# Designing a minibinder for a Halalkalibacterium flagellar protein

Target, a flagellar protein from Halalkalibacterium (possibly one domain of it): MSAKQVIGSLTELLHIHQELLTCAKEKAAAIKNNDMVSLEKLVRAETALIHKGQVQEKIRSKEVAAFFDRCGQAPDELTVGAMLPHVTKEEQAELERTQSALIETIMALQVENERNQLLIQESLSFVNMSLDLLLPSAEHTSYQPPQQKERHGYEEGYSTFDSKA

Starting design, an 82-residue minibinder: SSPLERVQEVLAVLQPETRKALYEEAASGSGNLRPIIDAYNADVMEHIDELIDEYVAAQNRGDDEAAREHMQAIRVATAAMQ

The site is a helical surface on which the target's nonpolar V55 and I59 lie among H51, K52, K58 and K62. The binder's second helix lays M45, I48, I52 and Y55 along it, while D49 and D53 form salt bridges with target K58 and K62. At one end, binder Q59 and N60 hydrogen-bond to target E63 and R70. At the other, binder T78, M81 and Q82 gather around target H51.

Every structure and binding outcome here is computed, and nothing has been measured. Each step makes substitutions in the incumbent, the highest-ranked design up to that point, and is judged against it.

## 1. N41L

With N41L, the design is far less likely to bind, by the model. The binder's N41, in helix 2, only grazes target H51. Leucine makes no lasting contact, and the binder settles differently. A polar amide may suit this rim position better, though so faint a contact hardly explains the loss.

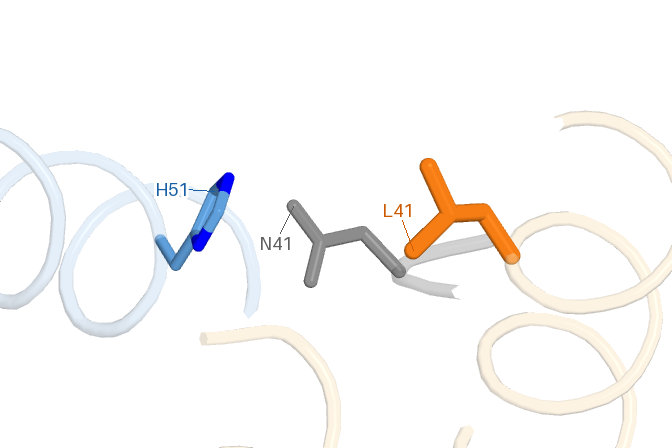
N41L beside target H51, with the old side chain in gray, the new one in orange and target residues in blue. Only one of the repeated predictions is pictured each time, with dashes for its possible hydrogen bonds; the description keeps to bonds found in a majority of the models.

## 2. Q59R

Q59R makes predicted binding much stronger and gives a new incumbent. The helix 2 glutamine rests against target Q5 and hydrogen-bonds to E63. Arginine keeps only the Q5 contact, and as the binder moves, its Y55 draws away from target I59. A positive charge near E63 could help, but no salt bridge appears, so the contacts leave the gain unexplained.

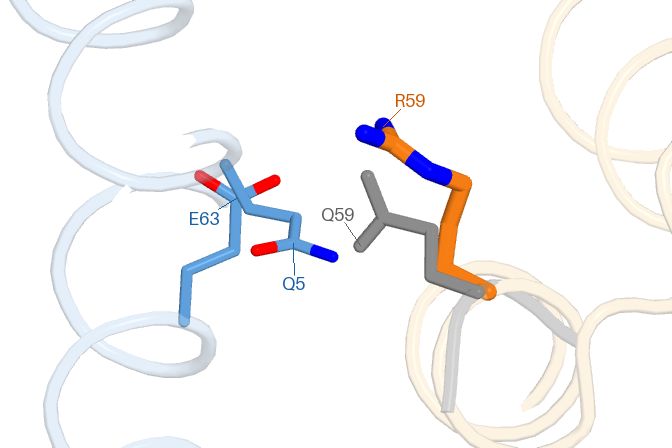
Q59R with target Q5 and E63.

## 3. Y55K/M81L

The pair Y55K/M81L ranks far lower. In helix 2, lysine replaces a tyrosine that only brushes target I59 and E63, and it forms a salt bridge with E63. In the C-terminal tail, leucine meets target H51 as methionine does. The new ion pair does not rescue the repositioned binder, and neither substitution can be blamed separately.

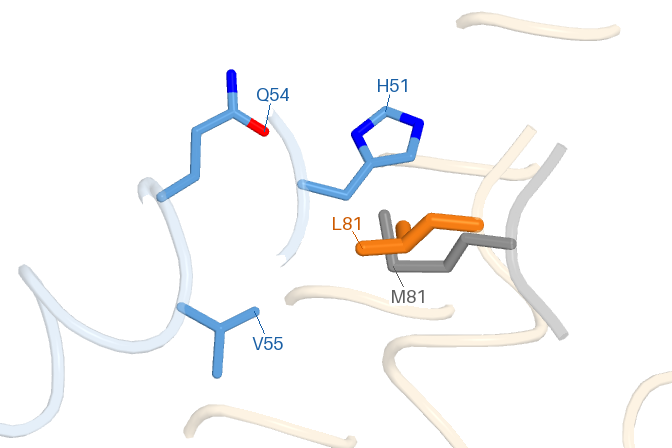
M81L with target H51, Q54 and V55.

## 4. M45R/T78S

Predicted binding is greatly reduced by M45R/T78S, and the model cannot place the binder reliably. In the incumbent, M45 covers target V55 and K58, while T78 of helix 3 sits against H51, K52 and V55. Arginine would bring positive charge near K58, and serine lacks threonine's methyl group. Either could spoil the packing around V55.

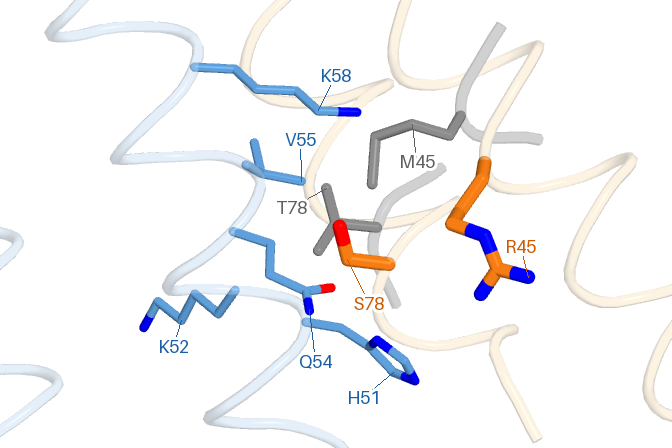
M45R/T78S with target H51, K52, Q54, V55 and K58.

## 5. M81S

M81S ranks far worse, with no dependable binding arrangement. The binder's M81 lies against the ring of target H51. Short, polar serine presumably cannot supply the same reach or nonpolar surface.

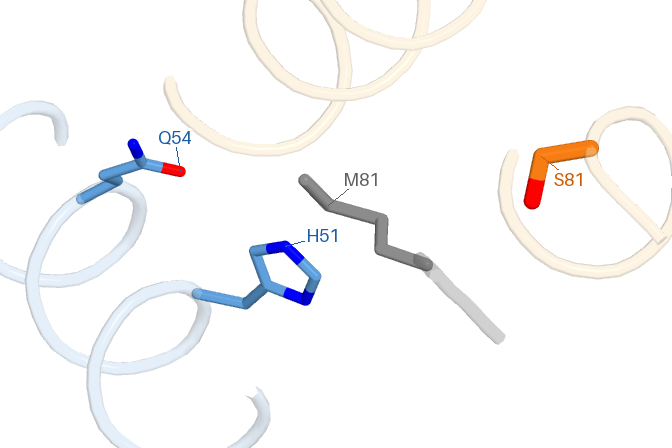
M81S, laid onto the earlier design's pose, with target H51 and Q54.

## 6. Q82L

Q82L gives weaker predicted binding. The binder's last residue hydrogen-bonds to target H51 through the backbone, and that bond survives a shift in position. The cost may come from putting a greasy side chain at an exposed chain end.

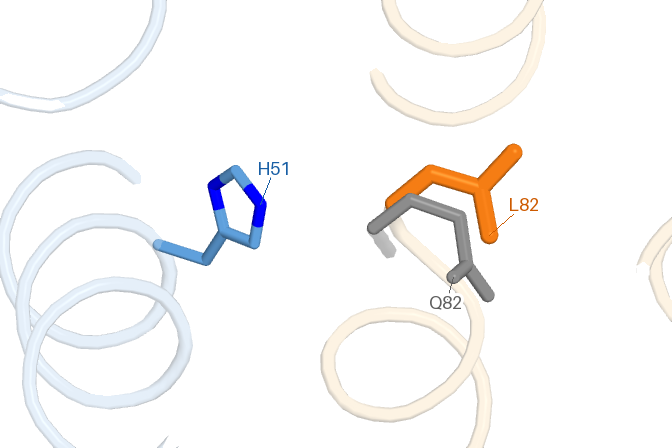
Q82L and target H51, with the old binder laid onto the new pose.

## 7. H47V/R59Q

With H47V/R59Q, predicted binding is improved, and this design becomes the incumbent. The restored Q59 touches target Q5 and E63 and regains its hydrogen bond to E63. The binder adjusts so that Y55 returns to target I59 and V56 meets target K62. Position 47, in helix 2, has no persistent target contact as histidine or valine.

This design differs from the start only by H47V, so valine accounts for the advance over the start, perhaps by altering how the binder's helices sit together. Whether the return to glutamine also helps is unresolved, because V47 is not tested with R59.

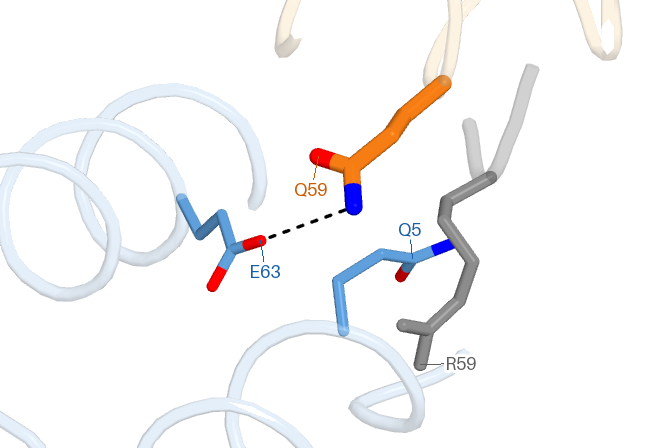
R59Q with target Q5 and E63.

## 8. L33V

L33V leaves the design much less likely to bind, by the model, and its placement becomes uncertain. The binder's L33, early in helix 2, has no regular contact with the target. Valine is smaller and less suited to helices, so the damage may lie in the binder's own fold.

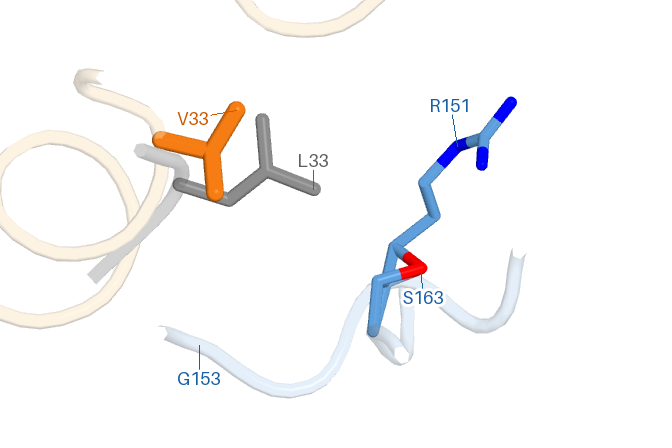
L33V, laid onto the earlier design's pose, with target R151, G153 and S163.

## 9. L33V/R34L

L33V/R34L also ranks far below the incumbent. Neither original residue engages the target, but the variant docks in another way, with V33 against target I103 and L34 against L13, E57 and L102. The added nonpolar surface may invite this alternative, which does not make up for the original fit.

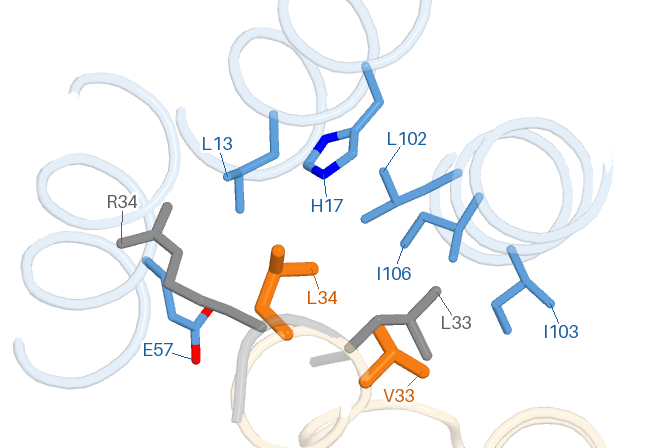
L33V/R34L with target L13, H17, E57, L102, I103 and I106, the old binder laid onto the new pose.

## 10. S30L/G31L

Predicted binding is weaker with S30L/G31L. These loop positions before helix 2 make no sustained target contact in either form, yet the binder moves. Bulky leucines may strain a turn built from small residues, glycine especially.

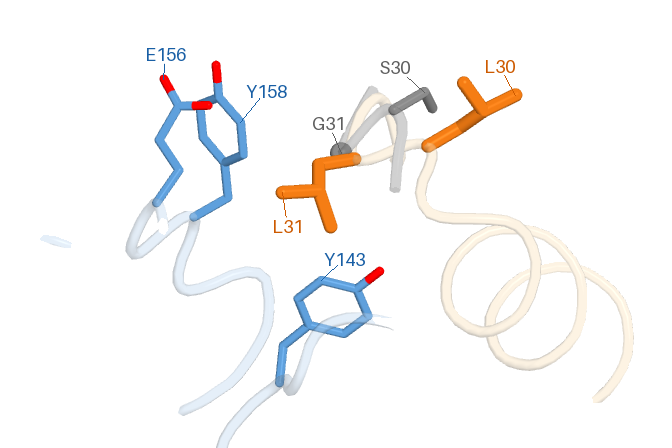
S30L/G31L with target Y143, E156 and Y158, the old binder laid onto the new pose.

## 11. I48K/I52V

I48K/I52V ranks much lower and yields no trustworthy arrangement. Both positions are central on helix 2: I48 meets target V55, and I52 fits among K58, I59 and K62. Lysine would press a charge against a nonpolar patch, while valine shortens the neighboring contact. This step alone cannot separate the effects.

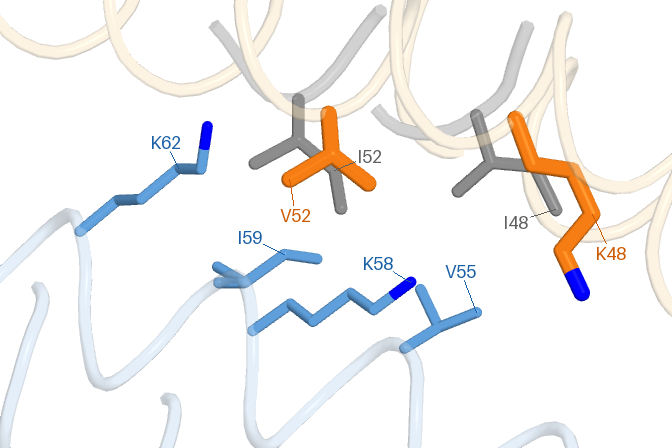
I48K/I52V with target V55, K58, I59 and K62.

## 12. L22Y/I48F

For L22Y/I48F, predicted binding is sharply reduced. Position 22, in helix 1, stays clear of the target, and F48 still meets target V55. Binder I74 and Q82 gain contacts with target I59 and A48, but T78 loses its contact with H51 and Q82 its hydrogen bond there. The larger ring may disturb that end of the interface, although Y22 could equally upset the fold.

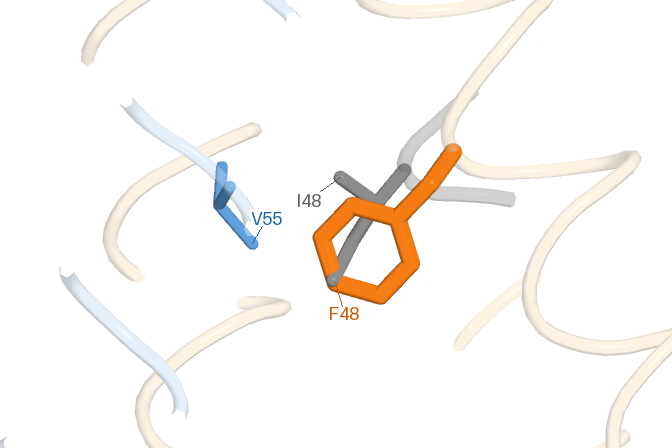
I48F with target V55.

## 13. L33Y

L33Y leaves predicted binding essentially unchanged, and the incumbent stays. Like leucine, tyrosine forms no lasting target contact. Set beside L33V, this suggests that the position needs bulk, or a side chain unbranched next to the backbone, for the binder's own structure.

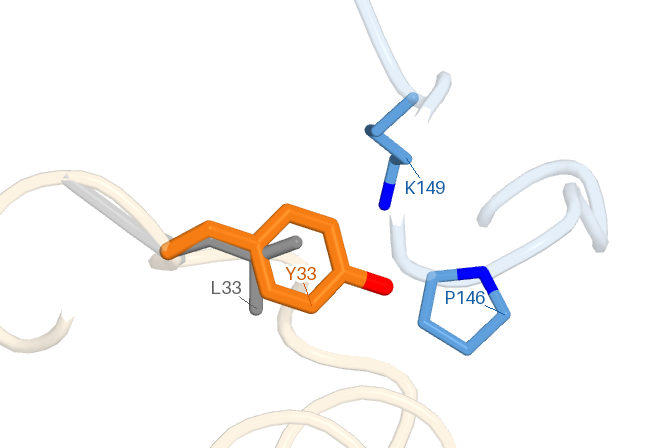
L33Y with target P146 and K149, the old binder laid onto the new pose.

## 14. M45F

M45F ranks about level with the incumbent and is not carried forward. Phenylalanine covers target V55 and K58 as methionine does, while binder D49 and D53 gain contacts with target K62. The position appears to accept either large nonpolar side chain.

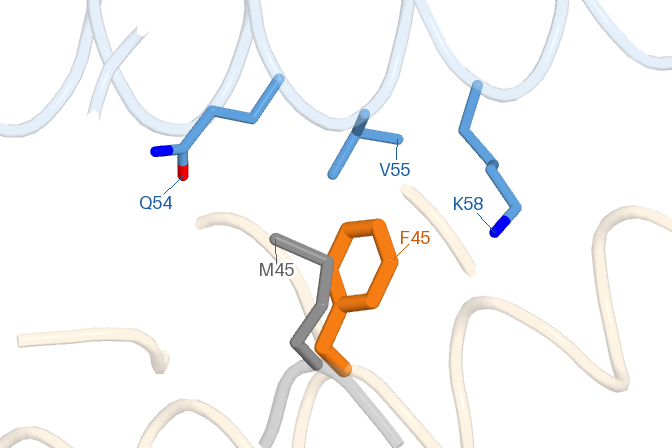
M45F with target Q54, V55 and K58.

## 15. M81A

The model finds M81A far less likely to bind. Alanine scarcely reaches target H51, and the loss spreads: binder M45 leaves target V55 and K58, and T78 leaves K52. Together with M81S, this points to side-chain length at position 81 as a support for the wider interface.

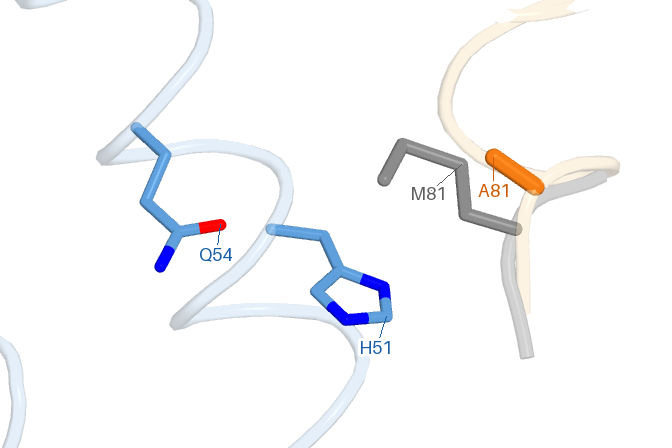
M81A with target H51 and Q54.

## 16. S30G/Q82N

S30G/Q82N makes no appreciable difference to predicted binding, so the incumbent remains. Loop position 30 stays off the target, and N82 retains the backbone hydrogen bond to target H51. Unlike the leucines tried earlier, these residues keep the loop small and the terminus polar, which may be why they are tolerated.

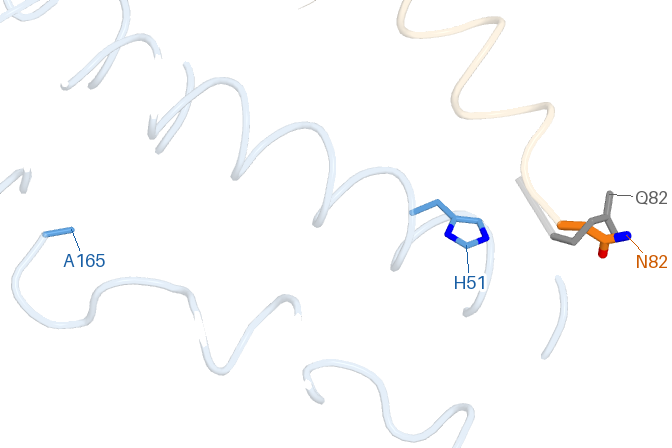
Q82N with target H51 and A165.

## 17. I52V

With I52V, predicted binding is about the same, and the substitution is not kept. Valine holds target I59 and K62 but lets go of K58, while binder D49 gains packing with K58 and V56 with E63. Since this trimming is tolerated alone, I48K is the likelier cause of the loss in step 11.

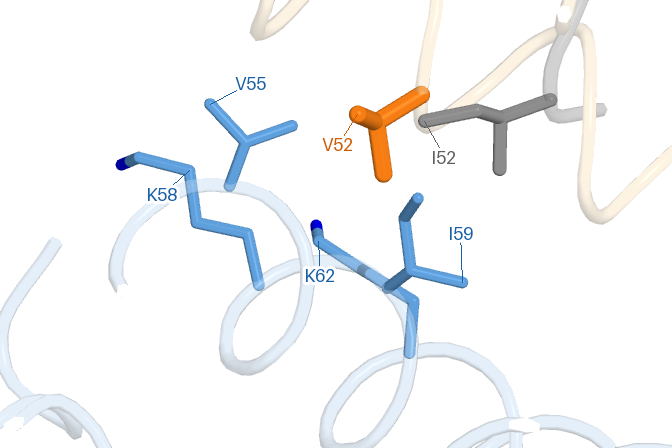
I52V with target V55, K58, I59 and K62.

## What the target wants

The best design overall comes from step 7. It carries only H47V, ranks far above the start and has a confidently predicted interface.

Final design: SSPLERVQEVLAVLQPETRKALYEEAASGSGNLRPIIDAYNADVMEVIDELIDEYVAAQNRGDDEAAREHMQAIRVATAAMQ

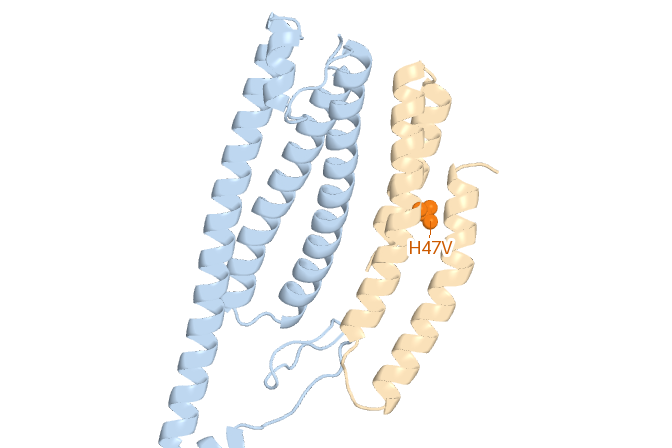
The final complex, with the target in pale blue, the binder in pale orange and the side chain that differs from the start as orange spheres.

The predictions favor a nonpolar strip over target V55, I59 and the hydrocarbon stems of K58 and K62: methionine or phenylalanine at binder position 45, isoleucine at 48, and isoleucine or valine at 52, backed by Y55 and V56. Around it, D49 and D53 pair with the two lysines, and Q59 and N60 hydrogen-bond to target E63 and R70, although D49, D53 and N60 are never varied. At target H51, the favored arrangement has binder T78, the long M81 and a polar terminal residue.

Away from the interface, the predictions favor valine over histidine at binder position 47, leucine or tyrosine at 33, and small residues at 30 and 31. They argue against shortening M81, placing leucine at 41 or 82, and putting valine at 33. On the less direct evidence of paired substitutions, positive charge at 45 or 48, beside target V55, is also best avoided.